# Mutating an antibody Fv against an ABM domain-containing protein

The target was an ABM domain-containing protein: MTITVNILYQGEGEKAHLFADEMVSSGLVYKIRQQSGNLRYEYFVPLDNQQAILLIDEWENQEAIDIHHKSPMMTKIAELREKYQLRLKVTRYQQID

The starting Fv, with heavy (HC) and light (LC) chains each numbered sequentially, was: VH: QVQLQESGPGLVKPSETLSLTCTVSGFSISEQLLHWVRQAPGKGLEWLGVIIDKDTVNYNTPFTSRLTISVDTSKNQFSLKLSSVTAADTAVYYCARMLLTEFHHWGQGTLVTVSS VL: EIVLTQSPDFQSVTPKEKVTITCRASQSVGNGLHWYQQKPDQSPKLLIKHASTLVSGIPSRFSGSGSGTDFTLTINSLEAEDAATYYCQQMYNPPITFGQGTKLEIK

Predicted starting complex, target first:
């Protein structure tokens, strides 16, 4: 049963956008997409909050998420979140057929 | 207002090192992801690499052995060095700022000719 | 790496015609596809970001569409100043790649 995690990143000025750019430019997003059970990892700019960046993060199950959270990639993500001084709003969803 | 300006020698001899500098104004360079892109005469655009921070640079694969990108935060500049150049390295070299995976700001470009 | 293939490579066009340029990605790039205009002796200029979003200050005759692997840049009612080379670009995954370019000339 798939799980979607929406993370809204907010920071001052362009910091949320620079965070997303570094995540992509460093190749970290590519490595995350290669992890077993990752179905989607994409960034969006909300129309009514254009300084923010929304991550849509989709996984096959909770086990895949748990493995990702224990990976060295999560340490690097945490470092980048701190570097850009971001606030996060996390919401989890489960697919309904 | 963000401005980027390339500078360096316009002529380089084969087998020598091409060296360019991009001067950034309007932002501190430490708050930017800055790229080098080149364009051979009459050809398309080719990405060379990005400097992520002082210790982290991501190079396009064909250039990993010859290319060095570095930053000098005190001068608000970042630099490109390409070693062992040949005529194939003749191009206009651009520095560019990326925002949300697109190149929003470009320098005017500088032509470097590799010729004896 | 993701290869971007543009079509056509070259087109001679008449003013006021509708012009369509395509970009095909070798694998999905979502909506992370951008379009640039480059005039002779100038740096590239961003026209369309994220497949379909018109950049501020760009004339409304330019539009973009598509997602995934197939993208289109459209110029409605071409003007003489639109003679240029057009490039698509992605950074959905490194390395950053550009299409080979489409040169438009005015008849």
């Amino acid at each position: 049963m798939t799980i979607t995690v929406n993370i809204l990143y907010q920071g001052e000025g362009e910091k949320a956008h620079l965070f997303a750019d570094e995540m992509v430019s460093s190749g970290l997003v590519y490595k995350i997409r290669q992890q077993s059970g990752n179905l989607r990892y994409e960034y969006f700019v909300p129309l009514d909050n254009q300084q923010a960046i929304l991550l849509i993060d989709e996984w096959e199950n909770q086990e895949a998420i748990d493995i990702h959270h224990k990976s060295p990639m999560m340490t690097k993500i945490a470092e980048l979140r701190e570097k850009y001084q971001l606030r996060l709003k996390v919401t989890r969803y489960q697919q309904i057929d | 207002q963000v401005q980027l300006q390339e500078s360096g020698p316009g002529l380089v001899k084969p087998s020598e090192t091409l060296s360019l500098t991009c001067t950034v104004s309007g932002f501190s360079i430490s708050e930017q992801l800055l790229h080098w892109v080149r364009q051979a005469p009459g050809k398309g655009l080719e990405w060379l690499g990005v400097i992520i921070d002082k210790d982290t640079v991501n190079y396009n694969t064909p250039f990993t052995s010859r290319l060095t990108i570095s930053v000098d935060t005190s001068k608000n500049q970042f630099s490109l060095k390409l070693s062992s150049v040949t005529a194939a390295d003749t191009a206009v070299y651009y520095c560019a700022r990326m925002l949300l995976t697109e190149f929003h700001h470009w320098g005017q470009g500088t032509l470097v000719t590799v010729s004896s | 790496e993701i290869v971007l293939t543009q079509s056509p490579d070259f087109q001679s066009v008449t003013p006021k015609e509708k012009v369509t340029i395509t970009c095909r990605a070798s694998q999905s790039v979502g909506n992370g596809l951008h379009w640039y205009q480059q005039k002779p002796d100038q740096s590239p200029k961003l026209l369309i970001k994220h497949a379909s979003t018109l950049v501020s200050g760009i004339p409304s005759r330019f539009s973009g569409s598509g997602s995934g692997t197939d993208f289109t840049l459209t110029i409605n009612s071409l003007e003489a100043e639109d003679a240029a080379t057009y490039y698509c670009q992605q950074m959905y995954n490194p390395p950053i790649t550009f299409g080979q370019g489409t040169k438009l000339e005015i008849k």

Every structure and every effect on binding described here was computed rather than measured.

## Round 1: LC Y92->L

LC Y92->L, in CDR-L3, was a predicted regression from the running best, then the starting design. The tyrosine had rested against target R33, a helix residue, and shared a backbone hydrogen bond with it. The leucine variant could not be placed reliably, so I can only infer that a flat ring suited the arginine better than a branched aliphatic group.

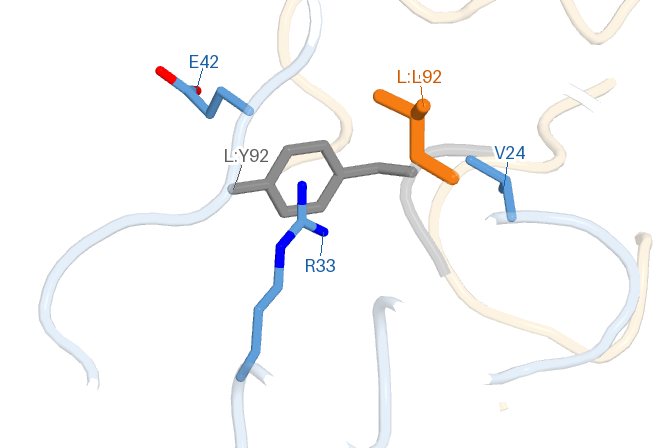
LC Y92->L near target V24, R33 and E42, with the old side chain gray, the new one orange and target residues blue. Throughout, dashed lines are the polar contacts of just the one model drawn; a bond that most other predictions lack is treated as absent in the text.

## Round 2: LC Y92->D

For LC Y92->D, the predicted result was a large loss relative to the running best. An aspartate might seem a natural partner for target R33, but no dependable binding geometry emerged. Probably the short carboxylate, costly to strip of water, could not replace the ring's broad surface.

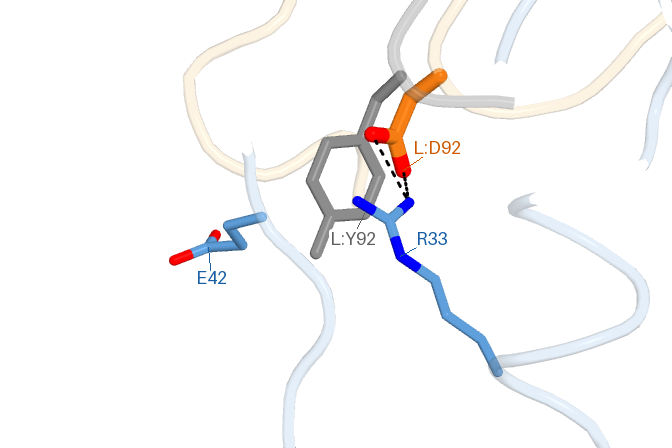
LC Y92->D beside target R33 and E42.

## Round 3: LC Y92->Q

Once LC Y92->Q was introduced, the modelled interaction weakened. Glutamine offers more reach than aspartate and can hydrogen-bond, yet this complex was also uncertain. With hydrophobic, acidic and neutral polar replacements all falling short, the aromatic ring seemed to be what mattered beside target R33, and tyrosine stayed.

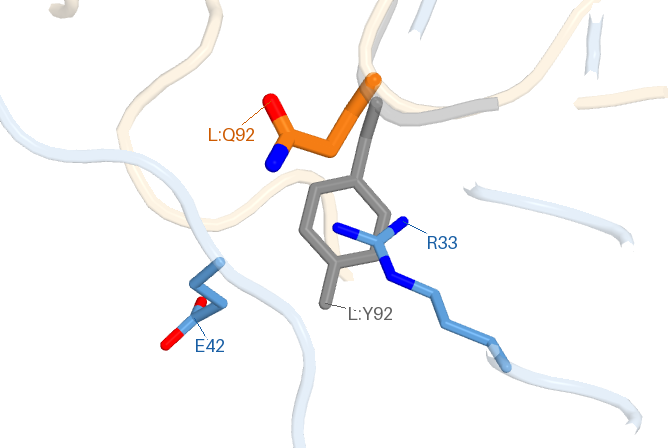
LC Y92->Q with target R33 and E42.

## Round 4: HC L34->N and HC H104->D

Predicted binding worsened with HC L34->N in CDR-H1 and HC H104->D in CDR-H3. Neither original residue had touched the target consistently, and the variant's placement was unreliable, so contacts did not explain the loss. The mutations may have disturbed the loops' internal support, but their effects could not be separated.

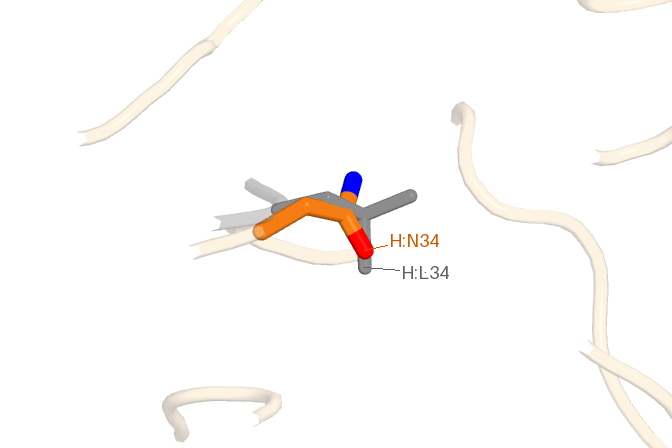
HC L34->N, with no target residue near enough to be drawn.

## Round 5: HC F27->G

HC F27->G, in CDR-H1, brought essentially no predicted change from the running best. The phenylalanine had only grazed target E14, a loop residue, and glycine made no lasting contact. The ring apparently contributed little to the interface, but removing it offered no advantage, so it was retained.

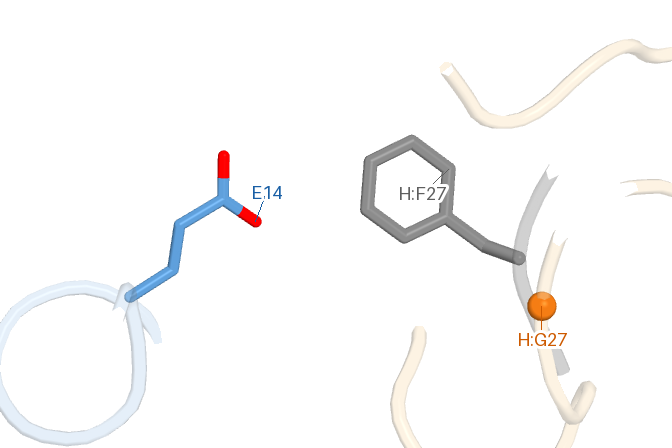
HC F27->G near target E14.

## Round 6: HC V50->Y and LC P94->Q

Pairing HC V50->Y in CDR-H2 with LC P94->Q in CDR-L3 gave a large computed loss relative to the running best. The valine had brushed target S25, while the proline had lain against target G27, just past the helix. The variant had no trustworthy pose. Tyrosine could have crowded the interface, or glutamine could have loosened a close fit against the glycine; neither was tested alone.

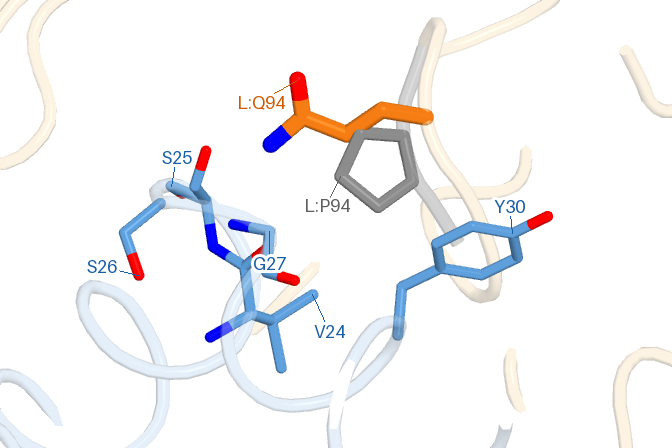
LC P94->Q, laid onto the earlier design's pose, with target V24, S25, S26, G27 and Y30.

## Round 7: HC L99->F

After HC L99->F in CDR-H3, the modelled interaction persisted about unaltered. Leucine had made glancing contact with target E14, H17 and D21, whereas phenylalanine settled more fully against target E14 and H17. There was evidently room for a ring, but extra hydrophobic surface may have been worth little against such polar partners. The mutation was not kept.

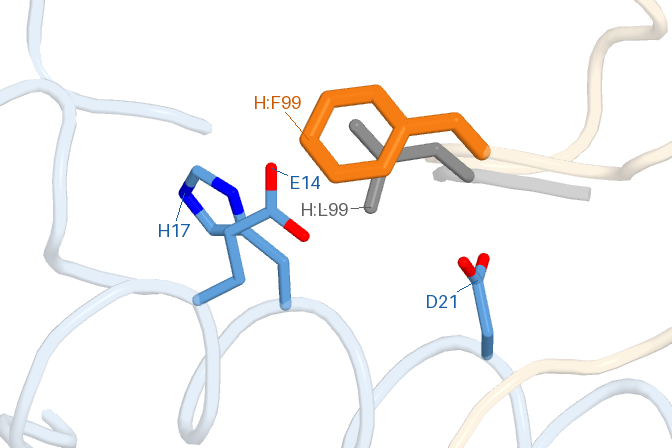
HC L99->F with target E14, H17 and D21.

## Round 8: HC L33->Y

Predicted binding worsened sharply with HC L33->Y in CDR-H1. The leucine had sat against target D21 and E22, on the face of the helix, and the tyrosine variant could not be positioned with confidence. My reading is that this site was already snug, leaving no space for a longer, rigid side chain.

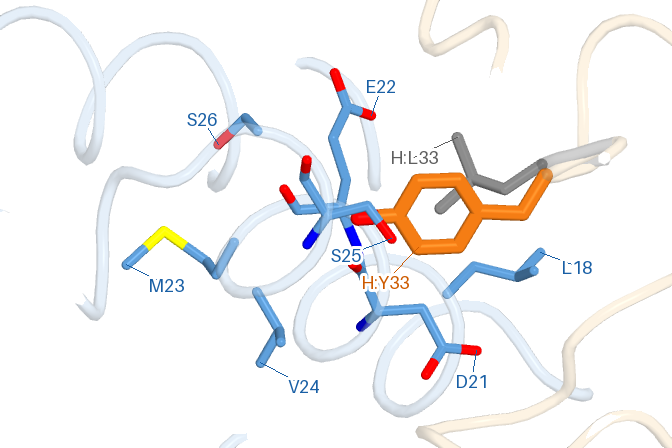
HC L33->Y, laid onto the earlier design's pose, with target L18 and D21 through S26.

## Round 9: HC L100->N

HC L100->N, in CDR-H3, left predicted binding level with the running best. Asparagine preserved both the contact with target H17 and the backbone hydrogen bond to target D21, and added a hydrogen bond to the histidine. Neighbouring HC L99 also settled against target E14, H17 and L18. Perhaps these additions only repaid the cost of burying an amide, and the starting design remained the running best.

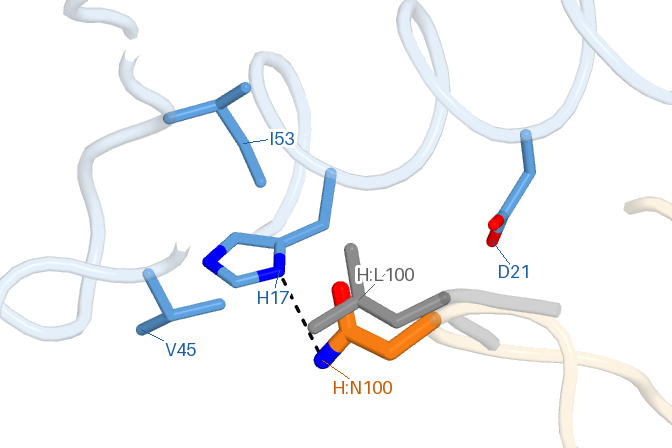
HC L100->N among target H17, D21, V45 and I53.

## Round 10: HC T101->L

For HC T101->L in CDR-H3, the predicted result was a gain over the running best. Threonine had made a backbone hydrogen bond to target D21 and leaned on target V24. Leucine kept both and also pressed against the aspartate, while HC L99 gained contact with target E14 and L18. The larger hydrophobic side chain probably covered this stretch of helix better without disturbing the backbone anchor. The mutation was carried forward.

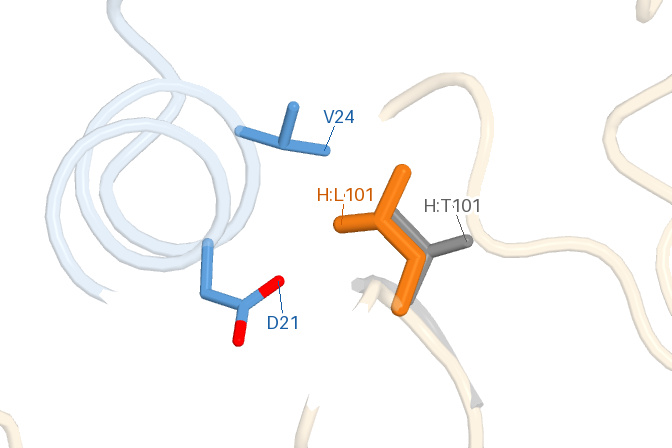
HC T101->L beside target D21 and V24.

## Round 11: HC I52->F

Once HC I52->F was added in CDR-H2, the modelled interaction strengthened greatly. Isoleucine had contacted target E22 and S26. Phenylalanine held both, extended to target S25 and gained a backbone hydrogen bond to target K83, on another helix.

Elsewhere, HC D53 came against target K83, HC M98 against target D21, and LC Y92 against target Y30. Small serines leave a shallow surface on which a ring can lie, and I suspect that filling it seated the whole Fv more closely. This variant became the running best.

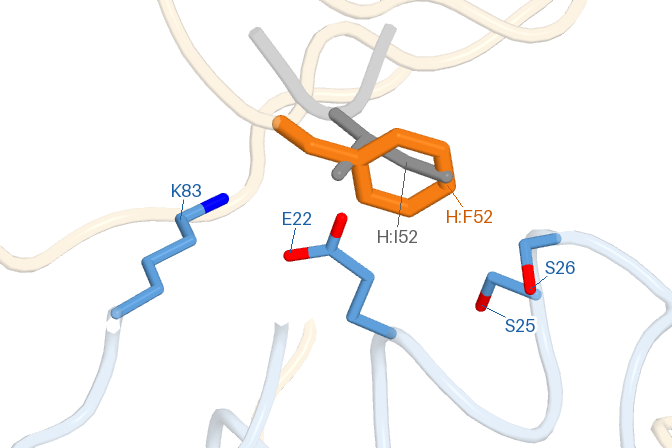
HC I52->F with target E22, S25, S26 and K83.

## Round 12: HC F52->L

Predicted binding worsened with HC F52->L. Leucine still touched target E22 and S26 and kept the backbone hydrogen bond to target K83, but no longer covered target S25. Next door, HC D53 lost both its packing and its salt bridge with that lysine. Hydrophobic character and the backbone bond were apparently insufficient without the breadth of the ring.

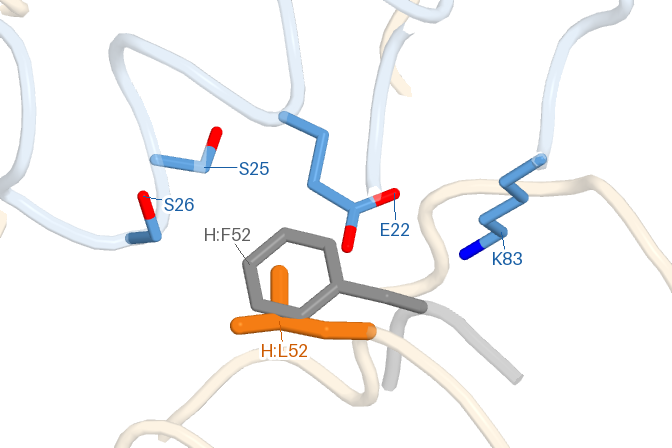
HC F52->L beside target E22, S25, S26 and K83.

## Round 13: HC F27->W

HC F27->W produced no appreciable predicted change from the running best and was not adopted. Phenylalanine had just skimmed target E14, and tryptophan, despite its size, found no stable contact. Since glycine had been equally uneventful, this position seemed to lie outside the working interface.

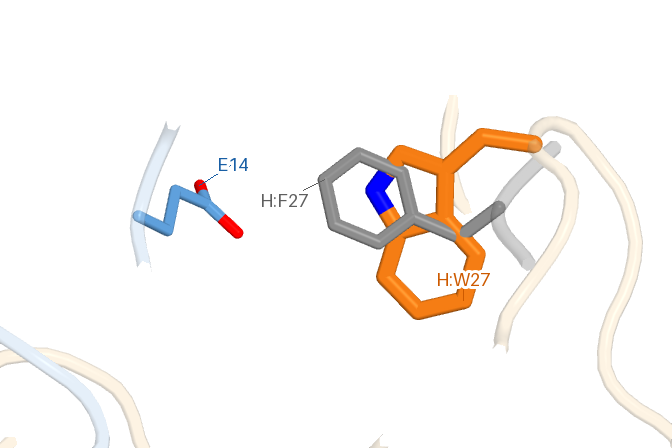
HC F27->W near target E14.

## Round 14: HC F52->N

The HC F52->N variant showed a computed loss relative to the running best. Asparagine touched and hydrogen-bonded to target E22 but gave up target S25, S26 and K83. Its surroundings shifted too: HC V57 met target E22 and S26, and HC N58 hydrogen-bonded to the backbone of target S26. HC D53 escaped the like charge of target E22 but lost its packing against target K83, while HC L100 left target V45. The new contacts seemingly could not compensate for the ring, so phenylalanine stayed.

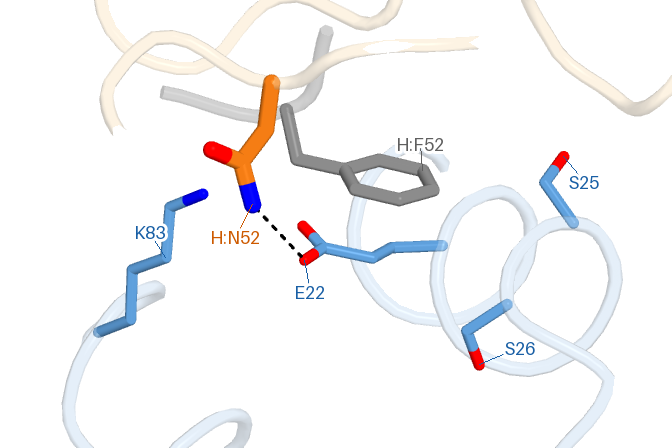
HC F52->N with target E22, S25, S26 and K83.

## Round 15: HC R97->I and HC L99->F

When HC R97->I and HC L99->F entered CDR-H3 together, the modelled interaction weakened. The arginine's salt bridge to target E14 vanished, and isoleucine made no persistent contact. Phenylalanine retained the leucine's contacts with target E14 and L18 and added target H17. Further away, HC M98 parted from target D21, HC L100 from target V45, and LC Y92 from target Y30.

Because HC L99->F alone had been neutral, losing the arginine was the likelier cause, although that comparison came from an earlier background.

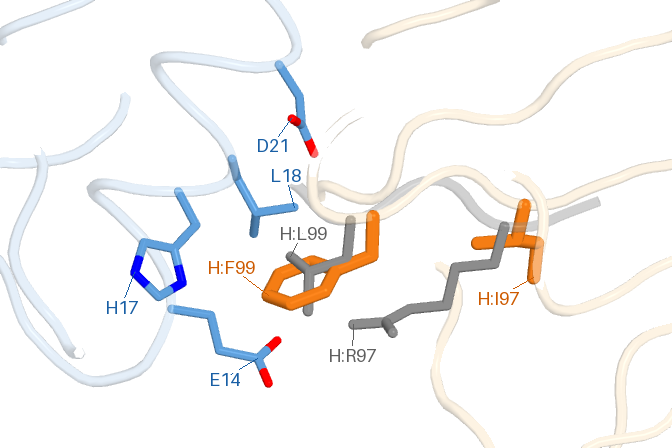
HC R97->I and HC L99->F with target E14, H17, L18 and D21.

## Round 16: HC L99->H and LC M91->Y

Predicted binding improved with HC L99->H in CDR-H3 and LC M91->Y in CDR-L3. Leucine had lain against target E14 and L18; histidine lay against target E14 and H17 and hydrogen-bonded to the latter. On the light chain, methionine's contact with target S25 gave way to a faint touch between tyrosine and target V24.

A polar ring plausibly suited the glutamate and histidine, but the tyrosine might also have helped shape the neighbouring loops. Neither mutation was isolated, so the credit belonged to the pair, and both were carried forward.

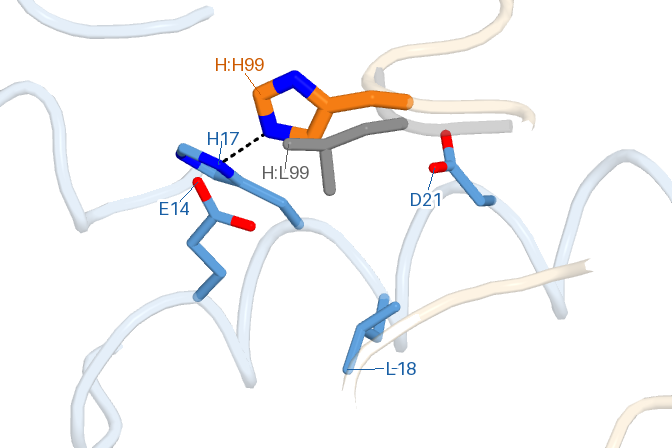
HC L99->H among target E14, H17, L18 and D21.

## Round 17: HC L101->K

HC L101->K was a large predicted regression from the running best. Lysine kept the backbone hydrogen bond to target D21 and the contact with target V24, but no longer nestled against the aspartate and formed no salt bridge with it. HC H99 also lost contact with target E14. The likely problem was an unpaired charge in a site better suited to hydrophobic surface, and leucine was retained.

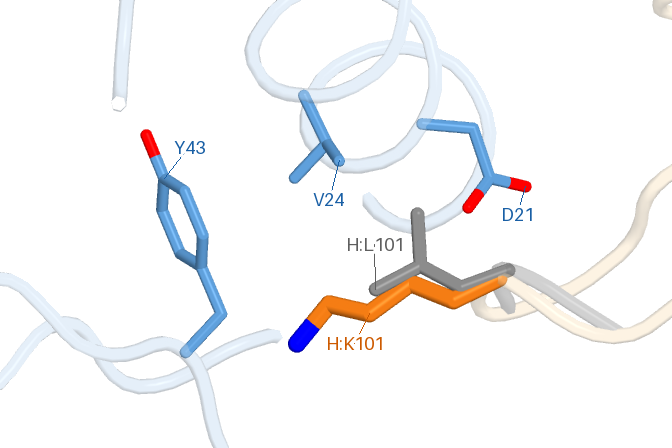
HC L101->K beside target D21, V24 and Y43.

## The final design and what the target wants

The best design overall came from round 16 and carried HC I52->F, HC L99->H, HC T101->L and LC M91->Y. Its interface was modelled with confidence, and its predicted binding was far better than that of the start.

Its sequence was: VH: QVQLQESGPGLVKPSETLSLTCTVSGFSISEQLLHWVRQAPGKGLEWLGVIFDKDTVNYNTPFTSRLTISVDTSKNQFSLKLSSVTAADTAVYYCARMHLLEFHHWGQGTLVTVSS VL: EIVLTQSPDFQSVTPKEKVTITCRASQSVGNGLHWYQQKPDQSPKLLIKHASTLVSGIPSRFSGSGSGTDFTLTINSLEAEDAATYYCQQYYNPPITFGQGTKLEIK

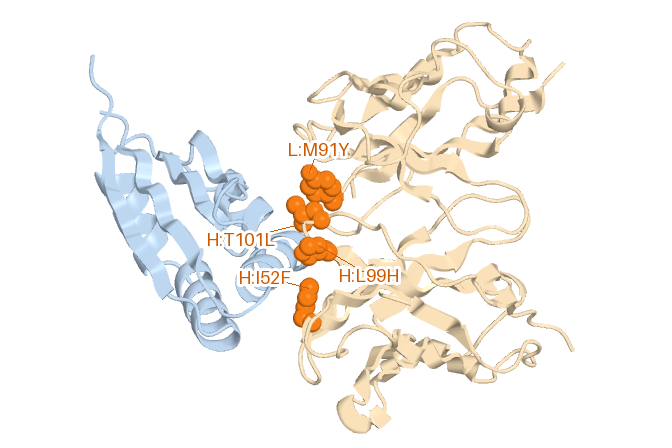
The whole final complex, with the target pale blue, the binder pale orange and side chains that differ from the start as orange spheres.

The predictions favored a binder that covered the target helix from H17 to S26 with well-fitted nonpolar side chains. That meant phenylalanine at HC 52 across target E22, S25 and S26, leucine at HC 101 against target D21 and V24, and leucine rather than tyrosine at HC 33. Backbone hydrogen bonds from HC 100 and HC 101 anchored CDR-H3 to target D21, with HC 100 accepting either leucine or asparagine.

Around that centre, the favored design paired charges, HC R97 with target E14 and HC D53 with target K83. It kept aromatic LC Y92 against target Y30 and R33, and compact LC P94 against target G27. HC H99, hydrogen-bonded to target H17, was favored in combination with LC Y91, whereas size at HC 27 hardly mattered.

The predictions argued against giving up the rings at HC 52 and LC 92, adding bulk at HC 33, and making the paired changes that removed HC R97, HC V50 with LC P94, or HC L34 with HC H104. They also warned against trusting a charge merely because its opposite lay nearby: aspartate at LC 92 and lysine at HC 101 both brought large predicted losses.